Mutating an antibody Fv against a bacterial toxin

The target is a bacterial toxin, possibly a single domain of it: MKSIKWGLLKNERLKTTRGASFEDIINSRLVAIKIHPHRKGQSIMLFEFKNYIWIAPYIEDEKDIFFKTLYPSRKYTKLYRKGELK

The starting Fv, with VH and VL each numbered sequentially: VH: QVQLLESGGKLVKPGGSLRLSCAASGFTFSGDEDIWIRQAPGKGLEWISYITNDGSLKIYADSLMGRFTISRDNAKNSLYLQMNSLRTEDTAVYYCARREFEVDPDDEPLERIAHWGQGTLVTVSS VL: DIVMTQSPLSLPVTPGEPASISCRSSQSLFKRSAFDEREWYLQKPGQSPQLLIYLEDNRFSGVPDRFSGSGSGTDFTLKISRVEAEDAGVYYCMQEFDDKLTFGGGTKVEIK

Modelled complex:
């Protein structure tokens, strides 16, 4: 069972600047997991939070999942609302 | 185009205090975050502090031991650094810098520290 | 504390030849930070630093395409495909770890 981790100062900055925390997001519904389109060796989790899709890029090893950041996605929200996000 | 200008650097004695200012001009964008970085003569760059766009979060390098305070005044588009208990090793050129971002086609915020002032010299000496 | 080791410290280069500068962060912090939040700066003599590369491999506006960045794990590299005289100066890497910024010690590029 892997532990979930994130940067403490990053989490505070996200609350202030983007209006969501890692706690908010991990308690939301996981919709999809994908390879990161731009960052080699990283994956993204897509969460539905307040009827919007949020992207959580992460890295992992044998023991931990480390969330790097959070941002909302217009692209995946549109696909999700059409029932086309897989 | 954002332009940053530091002021207030001068000669001070050890144990003294000094306040630096950084005025931004040109493009006004309240979403930007501000940063202080210093460079001792003949040495490399050292990060000091940054402040979020609304001033609510202030982060400092551990080496400062609470001697410096960052602040901003968004109405004046200005950044400040209050320096107390100054030491000779605080002698440096002090730069202000501004973090900007843009959102790419995949909605990722692409952050970068693109704007730097010309610097202001602080000399701490007997 | 995070240590950024930049190498080489000094790099004399003949005009037209390639140059490569590397940075390494300490392994103890790789899970706490965004390793792709890496930047490169050039400080020309008598000038303030200027941004070259952000987010590991994105060239900033106006930066010539002879500059490129790459990275993997704790290591990242700036390459100059053909050095020009105007490229002389001190190059700094920077990486953000949990919203704290750490610069490398610098690499002085000298044109021979």
């Amino acid at each position: 069972m892997k532990s979930i981790k994130w940067g403490l100062l990053k989490n505070e900055r996200l609350k202030t600047t983007r209006g969501a925390s890692f706690e908010d997001i991990i308690n939301s519904r996981l919709v999809a997991i994908k390879i990161h389109p731009h960052r080699k060796g990283q994956s993204i989790m897509l969460f539905e939070f307040k009827n919007y899709i949020w992207i959580a890029p992460y890295i992992e090893d044998e023991k931990d999942i480390f969330f790097k950041t959070l941002y909302p996605s217009r692209k995946y929200t549109k696909l999700y609302r059409k029932g086309e996000l897989k | 185009q954002v332009q940053l200008l530091e002021s207030g650097g001068k000669l001070v004695k050890p144990g003294g205090s000094l306040r630096l200012s950084c005025a931004a001009s040109g493009f006004t964008f309240s979403g930007d975050e501000d940063i202080w970085i210093r460079q001792a003569p003949g040495k490399g760059l050292e990060w000091i502090s940054y402040i979020t766009n609304d001033g609510s979060l202030k982060i400092y390098a551990d080496s400062l031991m609470g001697r410096f305070t960052i602040s901003r005044d968004n109405a004046k588009n200005s950044l400040y650094l209050q320096m107390n208990s100054l030491r000779t090793e605080d002698t440096a050129v002090y730069y202000c810098a501004r973090r900007e971002f843009e959102v790419d086609p995949d909605d990722e915020p692409l952050e970068r520290i693109a704007h730097w002032g010309q610097g202001t010299l602080v000399t701490v000496s007997s | 504390d995070i240590v950024m080791t930049q190498s080489p410290l000094s790099l004399p280069v003949t005009p037209g030849e390639p140059a490569s500068i590397s940075c390494r962060s300490s392994q103890s912090l790789f899970k706490r930070s965004a390793f792709d939040e890496r930047e490169w700066y050039l400080q020309k003599p008598g000038q303030s630093p200027q941004l070259l590369i952000y987010l590991e491999d994105n060239r900033f506006s106006g930066v010539p395409d002879r500059f490129s960045g790459s990275g993997s794990g704790t290591d990242f590299t700036l390459k100059i495909s053909r050095v020009e005289a105007e490229d002389a100066g001190v190059y700094y890497c920077m990486q953000e770890f949990d919203d704290k910024l750490t610069f490398g010690g610098g690499t002085k590029v000298e044109i021979k």

All structures and outcomes here are computational predictions about the binding interface, and none has been measured.

Trial 1. With VH Ile59→Val and VH Glu108→Tyr, the predicted interaction with the target suffers relative to the parent, the best design so far. Val59 rests on target Leu9 just as isoleucine does. Glu108 forms a salt bridge with target Arg39 and lies against Tyr71, whereas tyrosine hydrogen-bonds to Arg39 and leans on His38. Other CDR-H3 contacts change too, and VH Asp106 loses its salt bridge to target Lys75. Removing a negative charge from this basic patch is a plausible cause, but neither mutation is tested alone, and both are dropped.

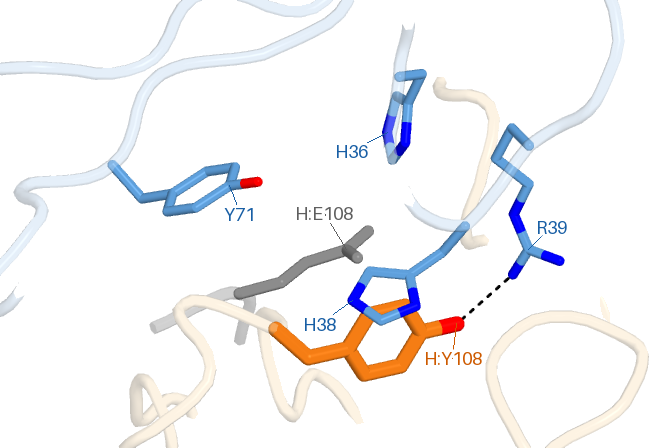
VH Glu108→Tyr near target His36, His38, Arg39 and Tyr71, with the old side chain in gray, the new one in orange and target residues in blue. Each close-up shows one of several predicted models, with close polar atoms joined by dashes; some don't hold up in repeat predictions, and the text doesn't count them.

Trial 2. The mutation modeled here is VH Asp106→Glu, and it appears to impair binding. This CDR-H3 aspartate sits against target His38, hydrogen-bonds to it and pairs with Lys75. Glutamate has the same charge but holds no lasting contact, which suggests that its extra methylene carries the carboxylate out of position. Asp106 stays.

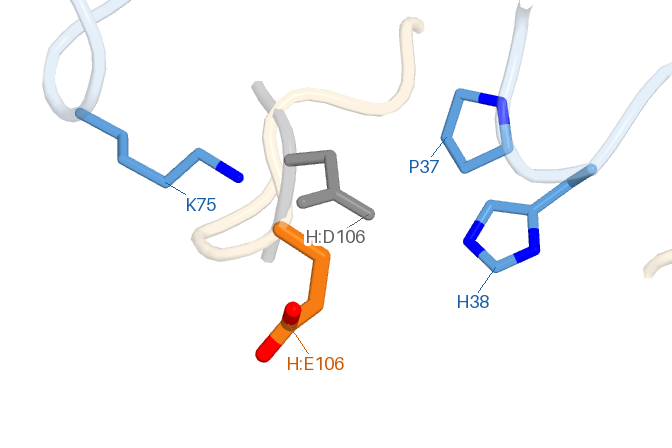
VH Asp106→Glu beside target Pro37, His38 and Lys75.

Trial 3. Predicted binding strength for the VH Asp107→Ser variant is far lower than for the parent. Asp107 nestles against target Ser73 and Arg74, hydrogen-bonding to Ser73 and to the backbone of Arg74 and Lys75, and forming a salt bridge with Arg74. This resembles the way aspartate often caps the start of a helix. With serine there is no reliable model of the complex, so the smaller, neutral group probably cannot replace that network. The parent stands.

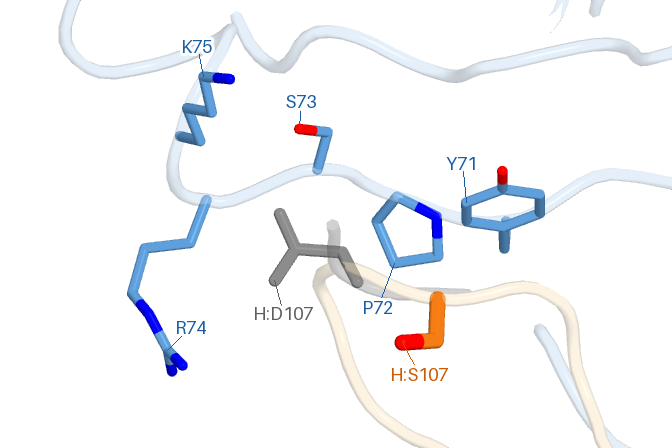
VH Asp107→Ser with the target stretch from Tyr71 to Lys75.

Trial 4. The variant carrying VH Asp107→Ala and VL Ser33→Asp is expected to bind much less strongly than the parent. Alanine's side chain can make none of the aspartate's hydrogen bonds, while Ser33, in CDR-L1, only grazes target Phe66 to begin with. Again the binder cannot be placed with confidence. Trial 3 makes position 107 the likelier cause, but the effect of Asp33 remains unknown. Neither mutation is kept.

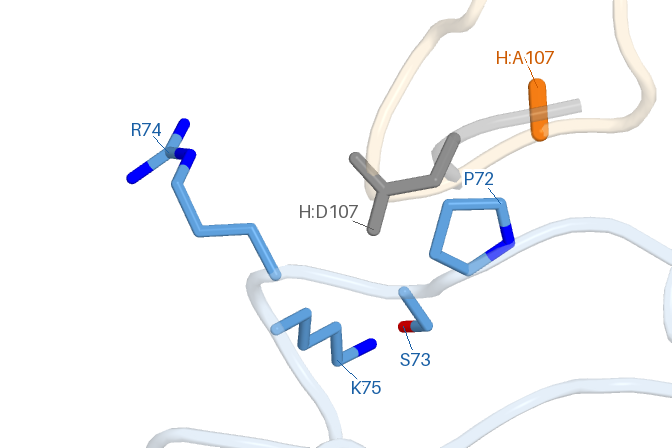
VH Asp107→Ala next to target Pro72, Ser73, Arg74 and Lys75.

Trial 5. With VH Glu108→Asp, the modeled interaction suffers badly. Glutamate reaches target Arg39 while lying against Tyr71, and the aspartate variant yields no trustworthy bound arrangement. The charge is unchanged, so the position seems to need glutamate's reach as well. Glu108 is retained.

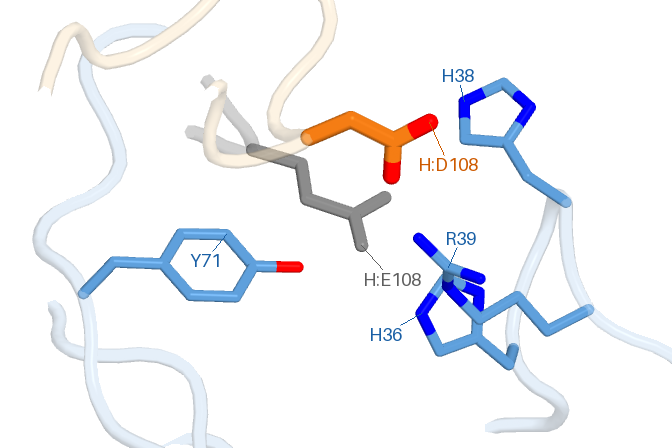
VH Glu108→Asp among target His36, His38, Arg39 and Tyr71.

Trial 6. This model combines VL Ala34→Gly with VL Asp99→Glu, and the pair appears to enhance binding. In CDR-L3, Asp99 lies against target Leu9 and Lys10. Glutamate keeps those contacts, extends to Arg13, and forms salt bridges with both Lys10 and Arg13, which sit a turn apart on a helix. In CDR-L1, glycine gives up only alanine's faint touch on target Lys68. The longer acid is the natural explanation, though a contribution from glycine's flexibility cannot be excluded. Both mutations enter the parent.

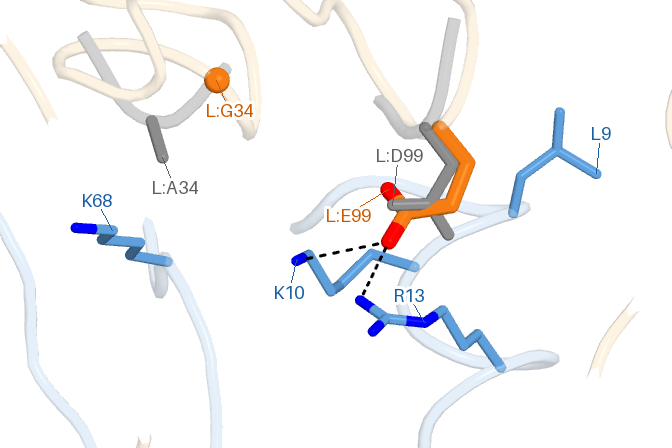
VL Asp99→Glu and VL Ala34→Gly with target Leu9, Lys10, Arg13 and Lys68.

Trial 7. For VH Leu57→Tyr with VH Asp107→Arg, computed binding strength is far below the parent's. Leu57, in CDR-H2, lies against target Glu12 and Arg13, and Asp107 holds the Ser73 to Lys75 segment. No dependable complex emerges for the variant. Arginine cannot accept the backbone hydrogen bonds and would bring positive charge toward target Arg74 and Lys75. That could account for the result, leaving Tyr57 unjudged. Both are discarded.

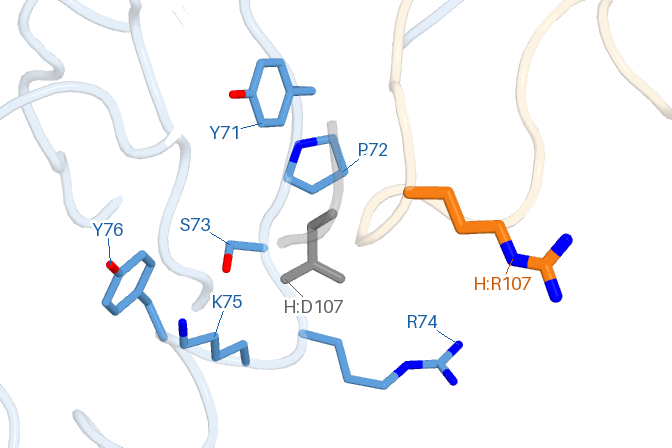
VH Asp107→Arg near target Tyr71 to Tyr76, with the variant overlaid on the parent's pose.

Trial 8. The VL Phe30→Leu variant is predicted to bind about as strongly as the parent. This CDR-L1 phenylalanine covers target Ile59, Glu60, Asp61 and Phe66, while leucine keeps only Ile59. The ring's wider coverage apparently adds little, and a smaller hydrophobic group can serve. With nothing gained, Phe30 stays.

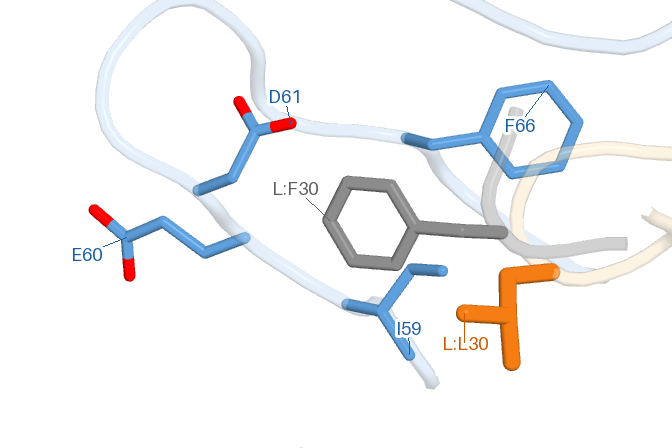
VL Phe30→Leu facing target Ile59, Glu60, Asp61 and Phe66.

Trial 9. With VL Ser33→Asn, the predicted interaction benefits. Serine only brushes target Gly7, Lys10 and Lys68, whereas asparagine settles against Gly7. Glycine leaves its backbone exposed, so a slightly longer polar side chain may fit more snugly here. Asn33 is carried forward.

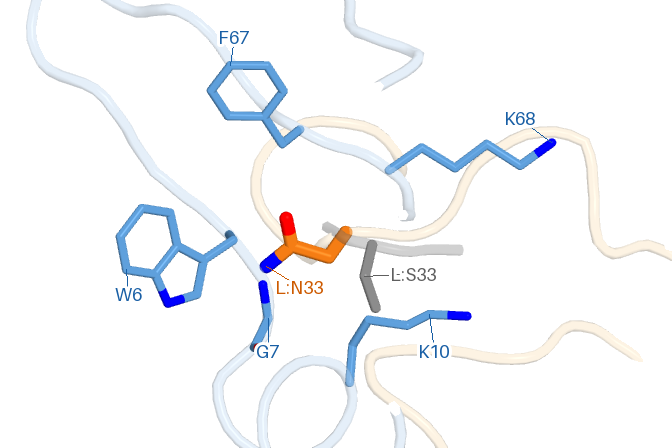
VL Ser33→Asn near target Trp6, Gly7, Lys10, Phe67 and Lys68.

Trial 10. Next come VH Leu110→His and VL Asp98→Ser, which in the model appear to impair binding severely. Asp98, in CDR-L3, lies against target Gly7 and Leu9 and hydrogen-bonds to the backbone of Leu8, Leu9 and Lys10, another arrangement resembling a helix cap. Leu110, in CDR-H3, merely skims target Arg39. Neither replacement keeps a stable contact, and the binder shifts, taking VH Glu108 off target Tyr71 and VL Phe35 off Ile59. Losing the backbone grip seems the larger problem, although the two mutations are not separated. The parent is unchanged.

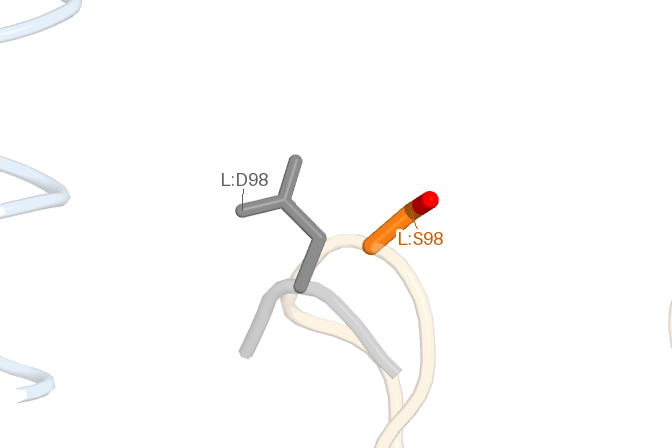
VL Asp98→Ser, with the parent overlaid on the variant's pose and no target residue near enough to draw.

Trial 11. Modeled binding strength for the VH Asp107→Glu variant falls far short of the parent's. Glutamate abandons target Ser73 and the backbone of Arg74 and Lys75, and hydrogen-bonds to His38 instead. Together with the serine result, this suggests that the site needs a carboxylate at just the distance aspartate provides. Asp107 remains.

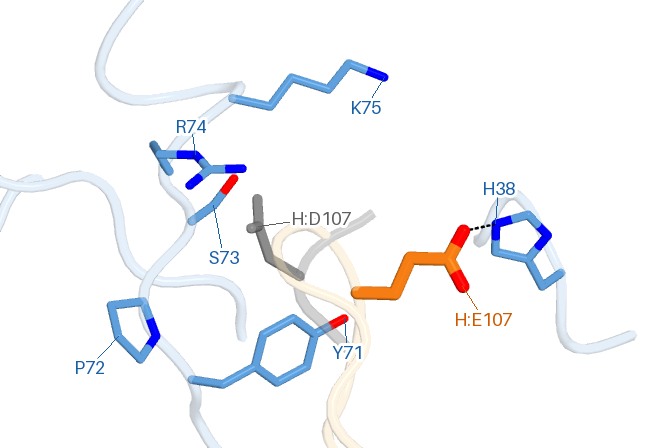
VH Asp107→Glu with target His38 and the segment from Tyr71 to Lys75.

Trial 12. The VL Phe35→Met variant is expected to bind less strongly than the parent. The CDR-L1 ring sits against target Ile59, Phe66 and Lys68, while methionine retains only a light touch on Lys68. VL Asn33 also loses target Gly7, and a new hydrogen bond from VL Glu99 to the backbone of target Lys10 does not compensate. A broad, rigid ring probably suits this patch better than a flexible chain, and Phe35 is kept.

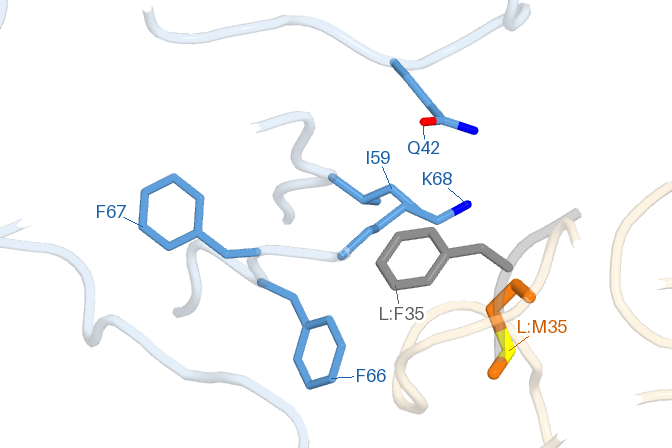
VL Phe35→Met beside target Gln42, Ile59, Phe66, Phe67 and Lys68.

Trial 13. With VL Asp98→Ile alone, the computed interaction suffers greatly, and the binder has no convincing position on the target. Isoleucine might seem a reasonable neighbor for target Leu9, but its side chain cannot accept hydrogen bonds from the backbone of Leu8 through Lys10. Those polar contacts appear to be what matters here, so the mutation is dropped.

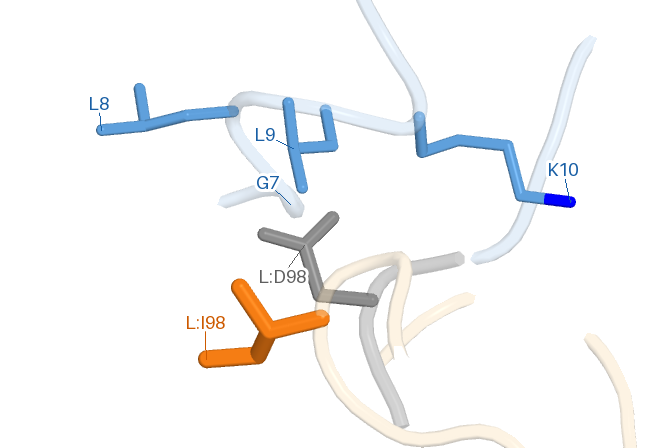
VL Asp98→Ile near target Gly7, Leu8, Leu9 and Lys10, with the variant overlaid on the parent's pose.

Trial 14. Here the model carries VL Asp98→Arg, which appears to weaken binding sharply. Aspartate's backbone hydrogen bonds give way to a glancing contact with target Leu9. The binder moves, and CDR-L1 loosens: VL Asn33 leaves target Gly7, VL Phe35 leaves Phe66, and VL Asp36 loses its salt bridge with Lys68. A long, positive hydrogen-bond donor is presumably a poor match for exposed backbone NH groups. Asp98 stays.

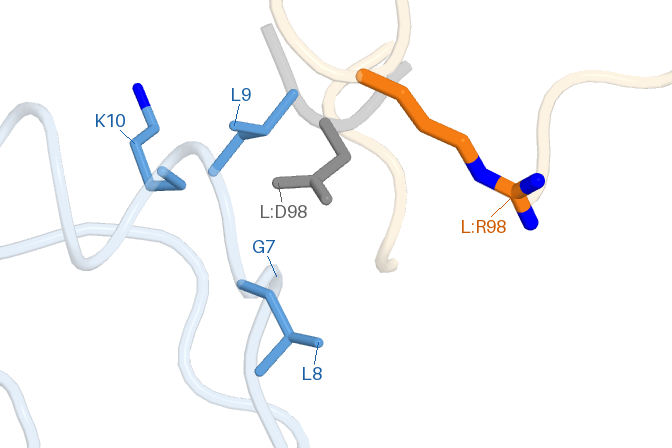
VL Asp98→Arg with target Gly7, Leu8, Leu9 and Lys10.

Trial 15. Predicted binding strength for VH Asp107→Trp with VL Asp98→Gln is much lower than for the parent. Tryptophan spreads over target His36, Pro37, His38, Ile55 and Tyr71, while glutamine hardly reaches Leu9, and the binder sits differently. Both aspartates' hydrogen-bond networks are gone, and the new packing evidently does not replace them. The loss cannot be divided between the mutations, and neither is adopted.

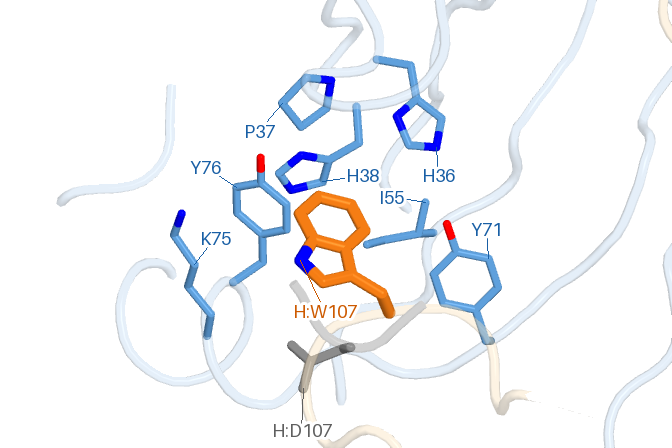
VH Asp107→Trp against target His36, Pro37, His38, Ile55 and Tyr71.

Trial 16. The variant with VH Tyr50→Arg and VH Asp54→Glu, both in CDR-H2, is predicted to bind more strongly than the parent. Tyr50 has only marginal contact with target Arg13 in this parent, and Asp54 with Thr16. Afterward, Glu54 has no persistent contact and Arg50 sits close to Arg13, which would normally be repulsive. VH Thr52 does gain packing against target Arg13, but the contacts do not really explain the improvement or say which mutation brings it. Both are carried forward.

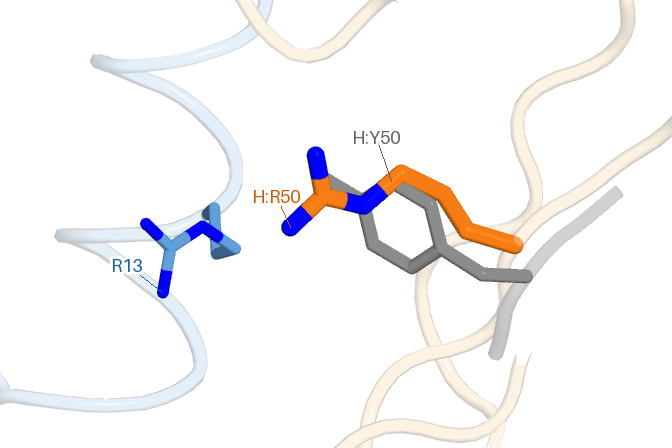
VH Tyr50→Arg next to target Arg13.

Trial 17. With VH Glu108→Arg and VL Phe30→Val, the predicted interaction suffers heavily. Arg108 rests on target His38, giving up glutamate's salt bridge with Arg39 and its contact with Tyr71. Val30 loses the ring's hold on target Ile59 and Phe66. The binder shifts, and VH Asp106 no longer hydrogen-bonds to target His38. Charge reversal at 108 is a likely contributor, in line with trials 1 and 5, but valine may also be too short to do what leucine does. Both are dropped.

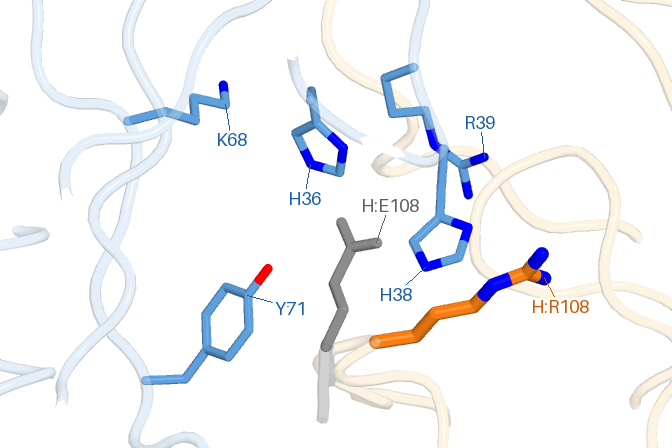
VH Glu108→Arg near target His36, His38, Arg39, Lys68 and Tyr71.

The best design overall is the trial 16 variant, predicted to bind far better than the starting Fv and with a confidently modeled interface. It carries VH Tyr50→Arg, VH Asp54→Glu, VL Ser33→Asn, VL Ala34→Gly and VL Asp99→Glu.

Its sequence is: VH: QVQLLESGGKLVKPGGSLRLSCAASGFTFSGDEDIWIRQAPGKGLEWISRITNEGSLKIYADSLMGRFTISRDNAKNSLYLQMNSLRTEDTAVYYCARREFEVDPDDEPLERIAHWGQGTLVTVSS VL: DIVMTQSPLSLPVTPGEPASISCRSSQSLFKRNGFDEREWYLQKPGQSPQLLIYLEDNRFSGVPDRFSGSGSGTDFTLKISRVEAEDAGVYYCMQEFDEKLTFGGGTKVEIK

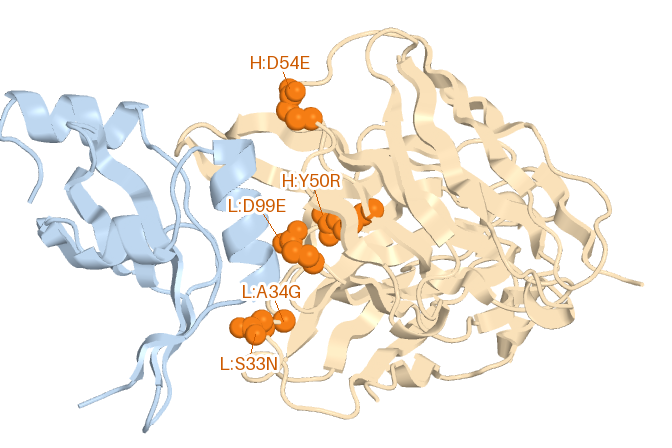
The whole final complex, with the target in pale blue, the binder in pale orange and side chains that differ from the start as orange spheres.

For this toxin, the predictions favor an acidic binder whose carboxylates are precisely placed. Two aspartates appear to anchor it on exposed backbone: VH Asp107 at target Ser73 to Lys75, and VL Asp98 at target Leu8 to Lys10. Every variant that replaces either is predicted to bind far worse.

Around those anchors, length matters along with charge. The models prefer aspartate at VH 106 for target His38 and Lys75, and glutamate at VH 108 for target Arg39 and Tyr71. Glutamate at VL 99, gained together with VL Gly34, spans target Lys10 and Arg13. VH Glu33 and Glu111 also pair with target Arg13, though neither is tested.

In CDR-L1, the predictions favor an aromatic ring at VL 35 over target Ile59 and Phe66, phenylalanine or leucine at VL 30, and asparagine at VL 33, which in the final model hydrogen-bonds to the backbone of target Gly7. VH Arg50 and Glu54 are supported only as a pair. The models argue against treating aspartate and glutamate as interchangeable, putting positive charge at the acidic anchors, and trading backbone hydrogen bonds for hydrophobic bulk.